Interviewer: The target is coactosin-like protein: MSDASDPAILEAYNDVRNDKTDTDWLAVTYADDSKKKWKLVGKGTGGLEELKGILTEDFRGYGYLRVITGDELSKRAKFVFIRYIGEKVKFLDRATLGVHQADVEKVISEKSINIEASTHGELIYGDIEKRVKIAGGANYGVGK

The starting design is a 64-residue minibinder: SRERRIRKIRKQMREVREAQRQLREKMRRKRRRGEGPSEEDREDERYLRELMEYLERELREALQ

The predicted pose of the binder on its target:
């Protein structure tokens, strides 16, 4: 059980979801090695590439990213929940993150898809946009 | 829904089992080098066991 109640996290989540803000990403990790509390690591307006600056080889935690999917008929904001486990992260932390994911999702509650990644090469905006479009046909929050 | 919760719990259990497997392999490699398990290894083993026990309880509740 872990605690994601730091109001900075909810505030950042609301910023990312709000069409009127420029904020398009946030990241959270454990506040310390006890793994009992979550903290906001950062938020910003620079999209996936700025978020990647936080997602180092030692990072273990979650990102949340606003993605614009567009075709001629409509453009919509979609939201991606990213579990990131850098390559130097211990396998124990992978299992721990999995158990604690629900605690983070209580706050970061609405998303179109979940992505898991360990390297920047697995996080390509065009690929993410495509995955979000495919998931749009089953956009109920189930299994995300 | 209950089905989503069960699927999530089972996925988490698979991840914990994989971590347990990797820890056992790490300890086996150390034994081949003539080393015993460290206190950190023993703490990690306890922690993973506790996580699995927690998830087993969660699964039982979800299946009711």
């Amino acid at each position: 059980m872990s605690d994601a109640s730091d109001p900075a996290i909810l505030e950042a989540y609301n910023d990312v979801r709000n069409d009127k803000t420029d904020t398009d990403w946030l990241a959270v990790t454990y506040a310390d090695d006890s793994k009992k509390k979550w903290k906001l690591v950062g938020k910003g307006t620079g999209g996936l590439e700025e978020l990647k600056g936080i997602l180092t080889e030692d990072f273990r935690g979650y990102g949340y990213l606003r993605v614009i999917t567009g075709d001629e008929l409509s453009k919509r904001a979609k939201f991606v929940f990213i579990r990131y486990i850098g390559e130097k992260v211990k396998f124990l932390d992978r299992a721990t993150l999995g158990v604690h994911q629900a605690d983070v999702e209580k706050v970061i509650s609405e998303k179109s898809i979940n992505i898991e990644a360990s390297t920047h090469g697995e996080l390509i905006y065009g690929d993410i946009e495509k995955r979000v479009k495919i998931a749009g046909g089953a956009n109920y929050g189930v299994g995300k | 829904s209950r089905e989503r919760r069960i699927r999530k719990i089972r996925k988490q259990m698979r991840e914990v089992r994989e971590a347990q497997r990797q820890l056992r392999e790490k300890m086996r490699r150390k034994r081949r080098r003539g080393e015993g398990p460290s206190e950190e290894d023993r703490e990690d083993e306890r922690y993973l066991r506790e996580l699995m026990e927690y998830l087993e309880r969660e699964l039982r509740e979800a299946l009711q």

Where do they meet?

Designer: Every structure and binding effect here is computed rather than measured. The binder's two helices lie against a helical stretch of the target bearing Phe91, Leu92, Ala95, Thr96, Gly98 and Val99. Around this largely nonpolar patch, binder Lys8, Glu15 and Glu40 form salt bridges with target Glu105, Arg83 and Lys90, respectively.

Interviewer: Call the best design so far the template. What do D44H and L51R do to it?

Designer: They are predicted to weaken binding. In the template, Asp44 rests against target Leu92, and Leu51 against target Val99. The mutant cannot be placed reliably, so its contacts are unknown, but arginine's charge may suit that nonpolar spot poorly.

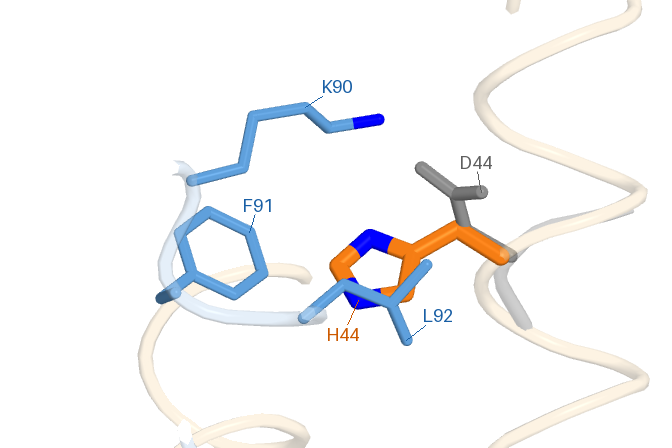
D44H overlaid on the template's pose near target Lys90, Phe91 and Leu92, with the old side chain gray, the new orange and the target blue. Here and below, any dashes link polar atoms that lie close in one sampled model; some don't hold up in repeat predictions, and the text doesn't count them.

Interviewer: What about A19S?

Designer: Predicted affinity is lower. The binder's Ala19 sits against target Phe91. No dependable pose emerges with serine, whose hydroxyl may be costly to bury beside an aromatic ring.

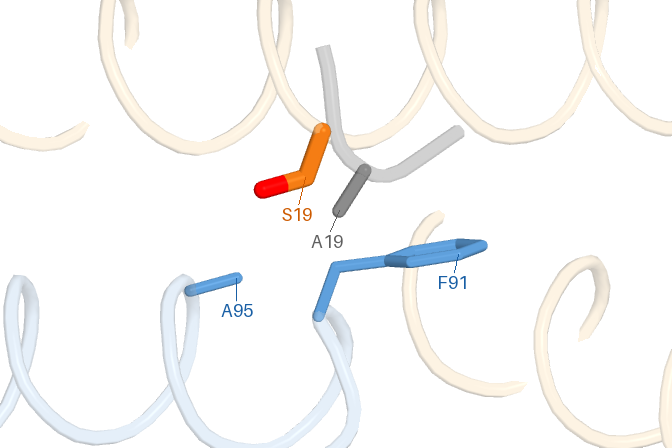
A19S beside target Phe91 and Ala95.

Interviewer: And A19W with Y47A?

Designer: The pair is computed to be unfavorable, and its placement is uncertain. Tryptophan could crowd target Phe91, while alanine removes a ring that lies across target Leu92 and Thr96. Either swap could be responsible.

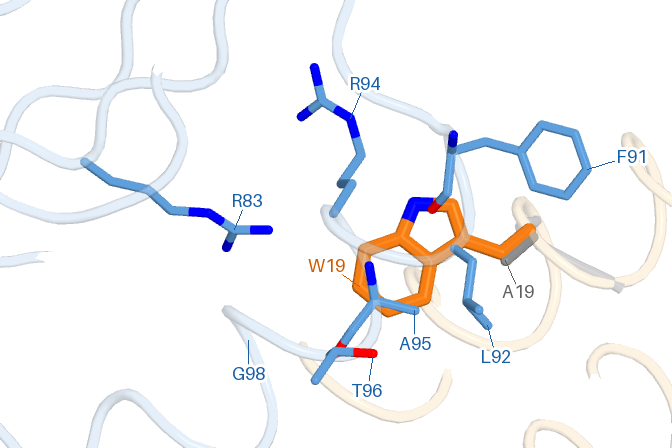
A19W overlaid on the template's pose near target Phe91, Arg94 and Ala95.

Interviewer: How does Y47E fare?

Designer: It is predicted to strengthen binding, and this mutant becomes the template. Glutamate gives up tyrosine's contact with target Thr96, keeps the one with Leu92 and forms a salt bridge with target Lys35. Binder Leu51 now reaches Thr96, though binder Lys8 loses its bridge. A slimmer polar side chain may fit this edge of the patch better.

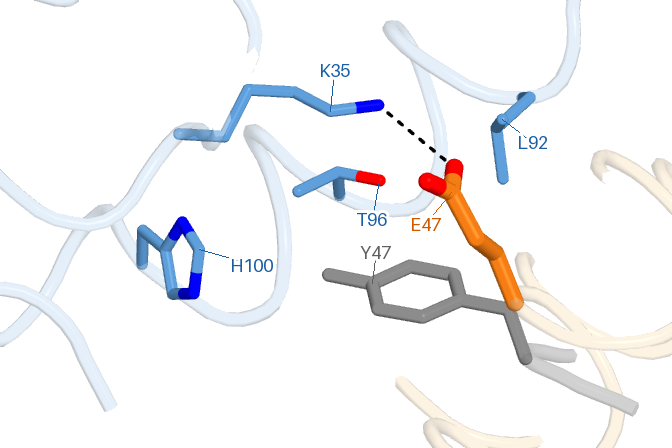
Y47E among target Lys35, Leu92 and Thr96.

Interviewer: What happens with E40Y and L55Q?

Designer: Predicted affinity falls. Tyrosine cannot keep the salt bridge to target Lys90, and glutamine replaces a leucine lying against target Val99. The two effects cannot be separated, and the new contacts are unresolved.

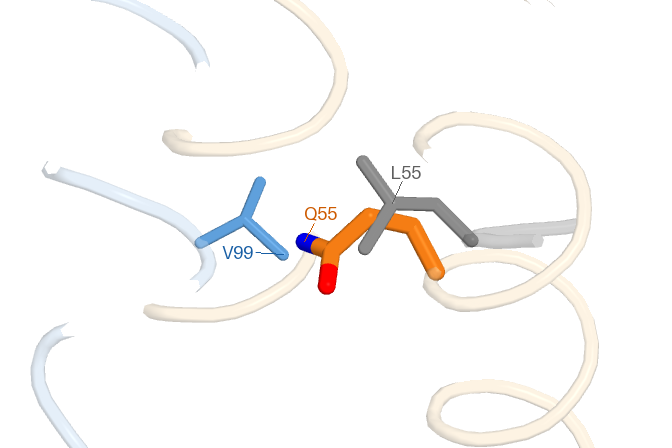
L55Q beside target Val99.

Interviewer: And Q22D, E40L and L48M together?

Designer: They are predicted to weaken binding greatly, leaving no trustworthy pose. The original side chains meet target Phe91, Lys90 and Leu92, respectively, so the swaps may disturb three neighboring contacts at once, including a charge pair.

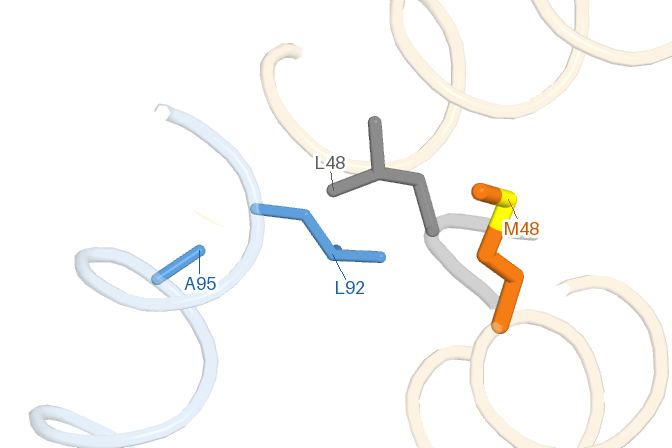
L48M near target Leu92 and Ala95.

Interviewer: What does Q22E do alone?

Designer: Predicted affinity is essentially unchanged, so the template stays. Glutamate leans on target Phe91 as glutamine does, plausibly because the two are so similar in shape.

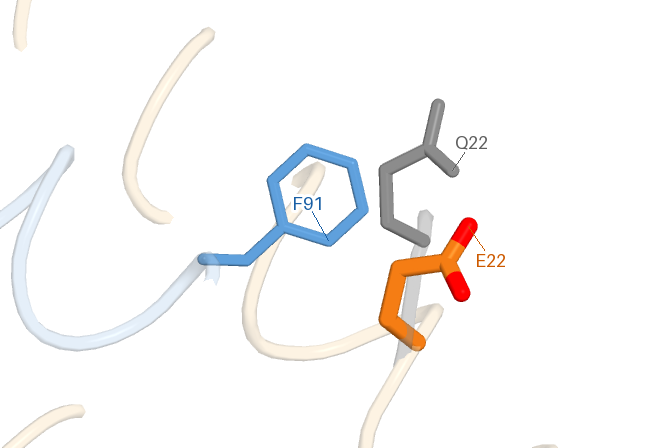
Q22E beside target Phe91.

Interviewer: How about Q12L with L48F?

Designer: That combination is computed to be unfavorable. Leucine cannot make the hydrogen bond from binder Gln12 to the backbone of target Gly98, and phenylalanine may be too bulky where binder Leu48 meets target Leu92. Without a reliable pose, the cause stays open.

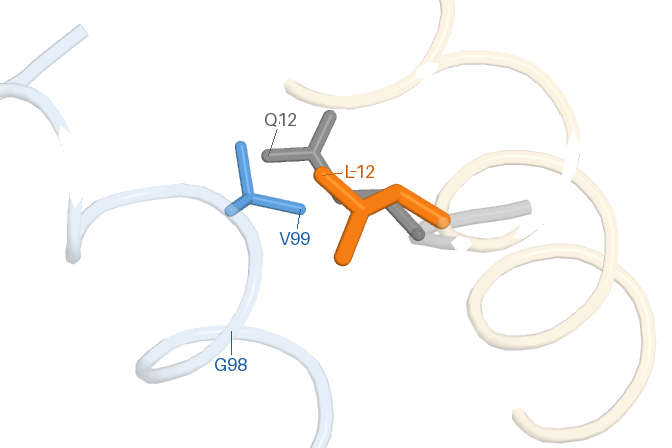
Q12L near target Gly98 and Val99.

Interviewer: And E15W with L51V?

Designer: Predicted affinity is much lower, and the arrangement is unclear. Tryptophan removes the charge that pairs with target Arg83, while the shorter valine may fail to reach target Thr96 and Val99 as leucine does.

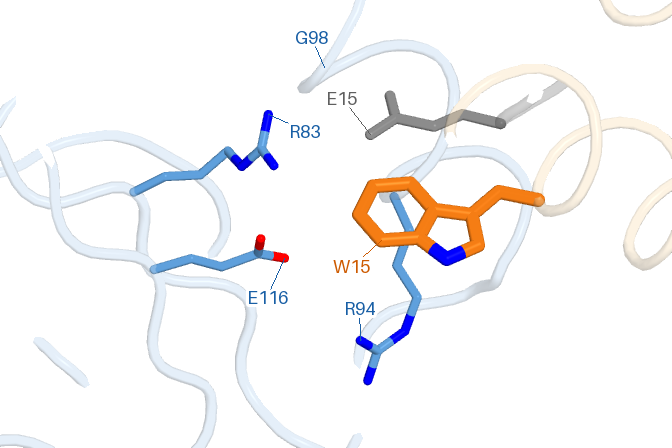
E15W among target Arg83, Arg94 and Glu116.

Interviewer: What comes of A19E and E47A?

Designer: They are computed to be strongly unfavorable. Alanine forfeits the bridge to target Lys35, and glutamate brings bulk and charge to the spot facing target Phe91. Both could hurt, though there is no firm pose to inspect.

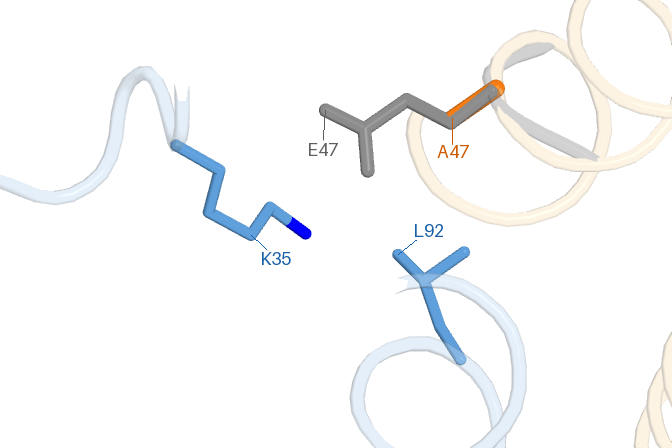
E47A overlaid on the template's pose near target Lys35 and Leu92.

Interviewer: What about V16A with L51F?

Designer: These swaps are predicted to weaken binding. Binder Val16 only grazes target Ala95, whereas Leu51 nestles against target Thr96 and Val99. A rigid ring may fit there less well, but the mutant's placement is doubtful and the alanine could also matter.

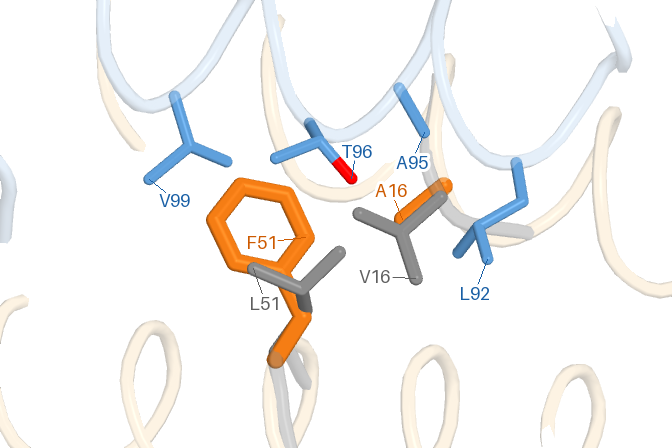
L51F and V16A overlaid on the template's pose near target Ala95, Thr96 and Val99.

Interviewer: And Q12A, E45R and L63Q?

Designer: Predicted affinity is much higher, and all three enter the template. Alanine loses glutamine's hydrogen bond and only brushes target Gly98 and Val99. Meanwhile binder Lys8 regains its bridge to target Glu105, and binder Leu23 meets target Phe91. Positions 45 and 63 make no consistent target contact before or after. A smaller residue at 12 may let the first helix settle better, but no swap can be credited alone.

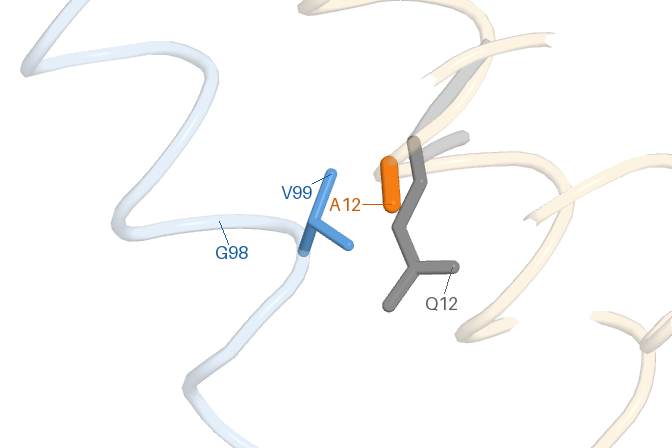
Q12A near target Gly98 and Val99.

Interviewer: How does E47H compare?

Designer: It is computed to be about neutral, so glutamate stays. Histidine keeps the contact with target Leu92 and trades the Lys35 bridge for a hydrogen bond to target Thr96. Binder Lys11 gains a bridge to target Glu116, while binder Lys8 nears the like-charged target Lys111. These changes may balance, which suggests the Lys35 bridge is replaceable.

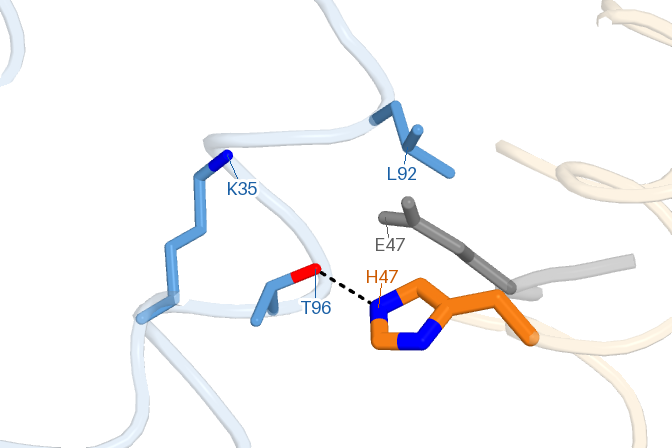
E47H among target Lys35, Leu92 and Thr96.

Interviewer: And L48K?

Designer: This single swap is predicted to weaken binding sharply. The binder's leucine makes a nonpolar contact with target Leu92. Lysine yields no convincing pose, perhaps because its charge would be buried without a partner.

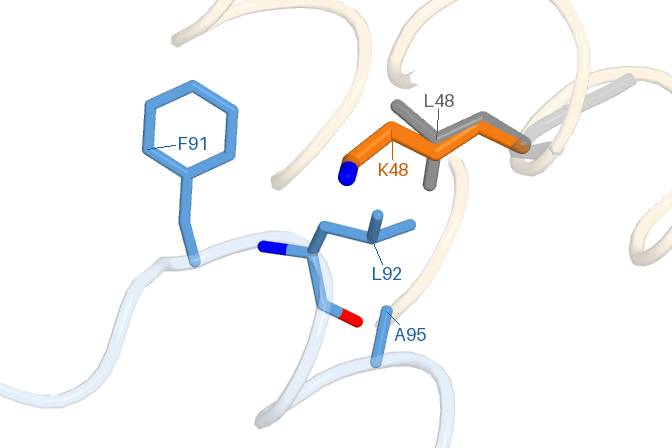
L48K overlaid on the template's pose near target Phe91, Leu92 and Ala95.

Interviewer: What about Q22E with L55S?

Designer: The pair is computed to be favorable and is carried forward. Glu22 stays against target Phe91 and adds a salt bridge to target Arg94. Serine nearly gives up leucine's contact with target Val99, which binder Ala12 now meets more fully, and binder Lys8 approaches target Lys111. Since Q22E alone is neutral on an earlier template, the gain may depend on the serine or on the intervening swaps.

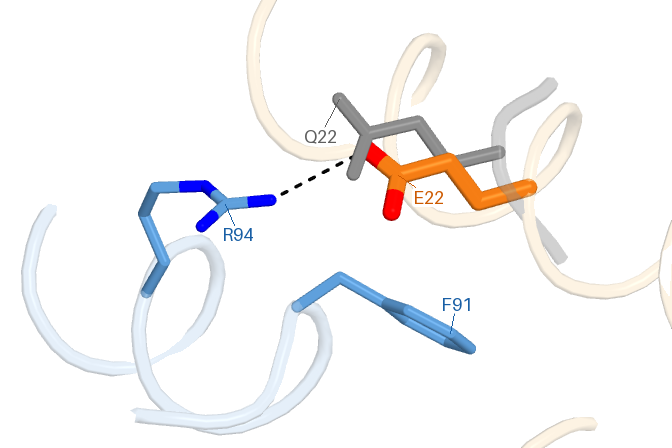
Q22E beside target Phe91 and Arg94.

Interviewer: How do A19D and E22P fare?

Designer: Predicted affinity drops steeply, with no settled pose. Aspartate puts a charge where alanine meets target Phe91. Proline removes the bridge to target Arg94 and may also distort the binder's first helix.

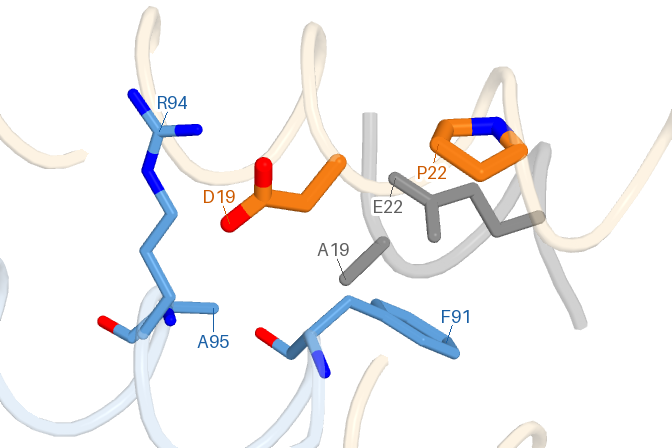
A19D and E22P near target Phe91, Arg94 and Ala95.

Interviewer: And E22Q, E47Y and S55L?

Designer: Restoring these starting residues is predicted to weaken binding. Tyrosine regains target Thr96 and leucine regains target Val99, but the bridges to target Arg94 and Lys35 vanish, as does binder Ala12's packing against Val99. The added bulk apparently fails to repay those losses.

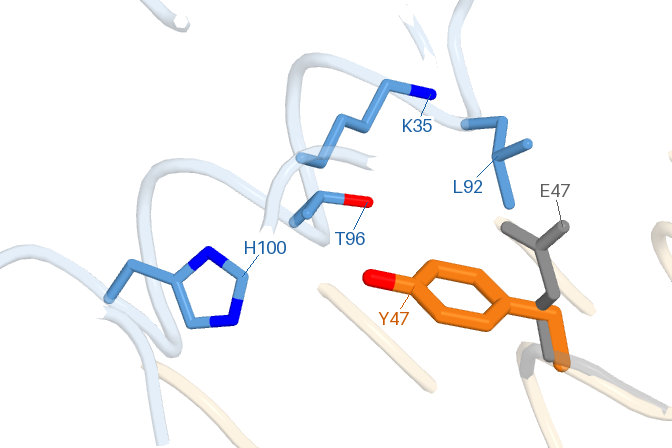
E47Y among target Lys35, Leu92 and Thr96.

Interviewer: What does V16F do?

Designer: It is computed to be highly unfavorable. The binder's valine only skims target Ala95 and Val99, but light contact need not mean spare room. Phenylalanine may push the surfaces apart, although its position cannot be established.

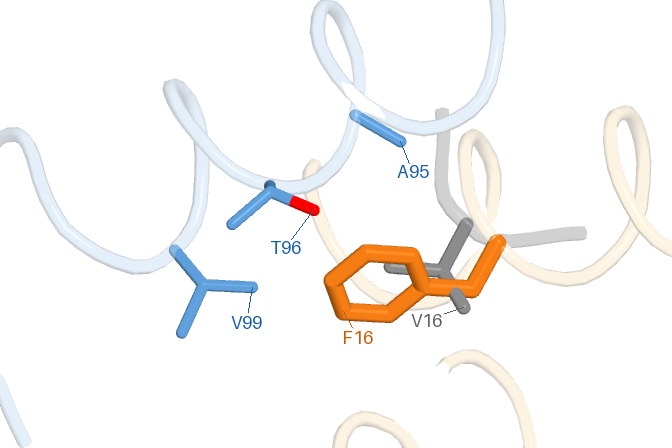
V16F near target Ala95, Thr96 and Val99.

Interviewer: And K8F, E40D and L51R?

Designer: Predicted affinity is far lower, and the new contacts are uncertain. Phenylalanine cannot bridge to target Glu105, aspartate shortens the reach toward target Lys90, and arginine brings charge to leucine's seat on target Ala95, Thr96 and Val99. Any of these could contribute.

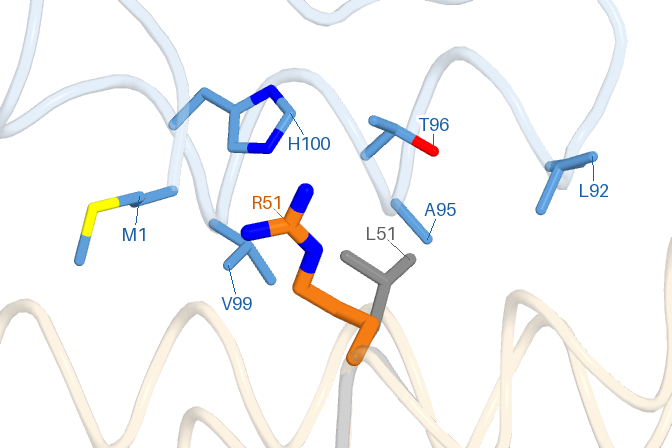
L51R overlaid on the template's pose near target Ala95, Thr96 and Val99.

Interviewer: Which design comes out best overall?

Designer: The one carrying Q12A, Q22E, E45R, Y47E, L55S and L63Q. Its interface is modelled with confidence, and its predicted affinity is much higher than the starting design's. Its sequence is: SRERRIRKIRKAMREVREAQRELREKMRRKRRRGEGPSEEDREDRRELRELMEYSERELREAQQ

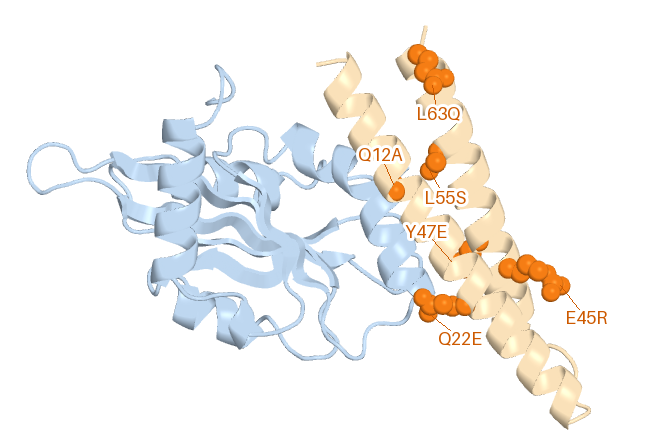
The whole final complex, with the target pale blue, the binder pale orange and side chains that differ from the start as orange spheres.

Interviewer: So what does this target want from a binder?

Designer: The predictions favor a nonpolar center of modest size. Binder Ala19 and Leu23 meet target Phe91, binder Leu48 meets target Leu92, and binder Leu51 spans target Ala95, Thr96 and Val99. Binder Ala12 and Tyr54 also touch Val99. Small residues at 12 and 55 appear in favored combinations, though neither is assessed alone.

Around that center, the predictions favor complementary charges. Binder glutamates at 15, 22, 40 and 47 face target Arg83, Arg94, Lys90 and Lys35, respectively, and binder Lys8 faces target Glu105. Histidine serves about equally well at 47.

The clearest things to avoid in the binder, judging from single swaps, are an aromatic ring at 16, a hydroxyl at 19 and a positive charge at 48. Combined swaps also argue, less directly, against replacing Leu51, putting proline at 22 or giving up the glutamates at 15 and 40.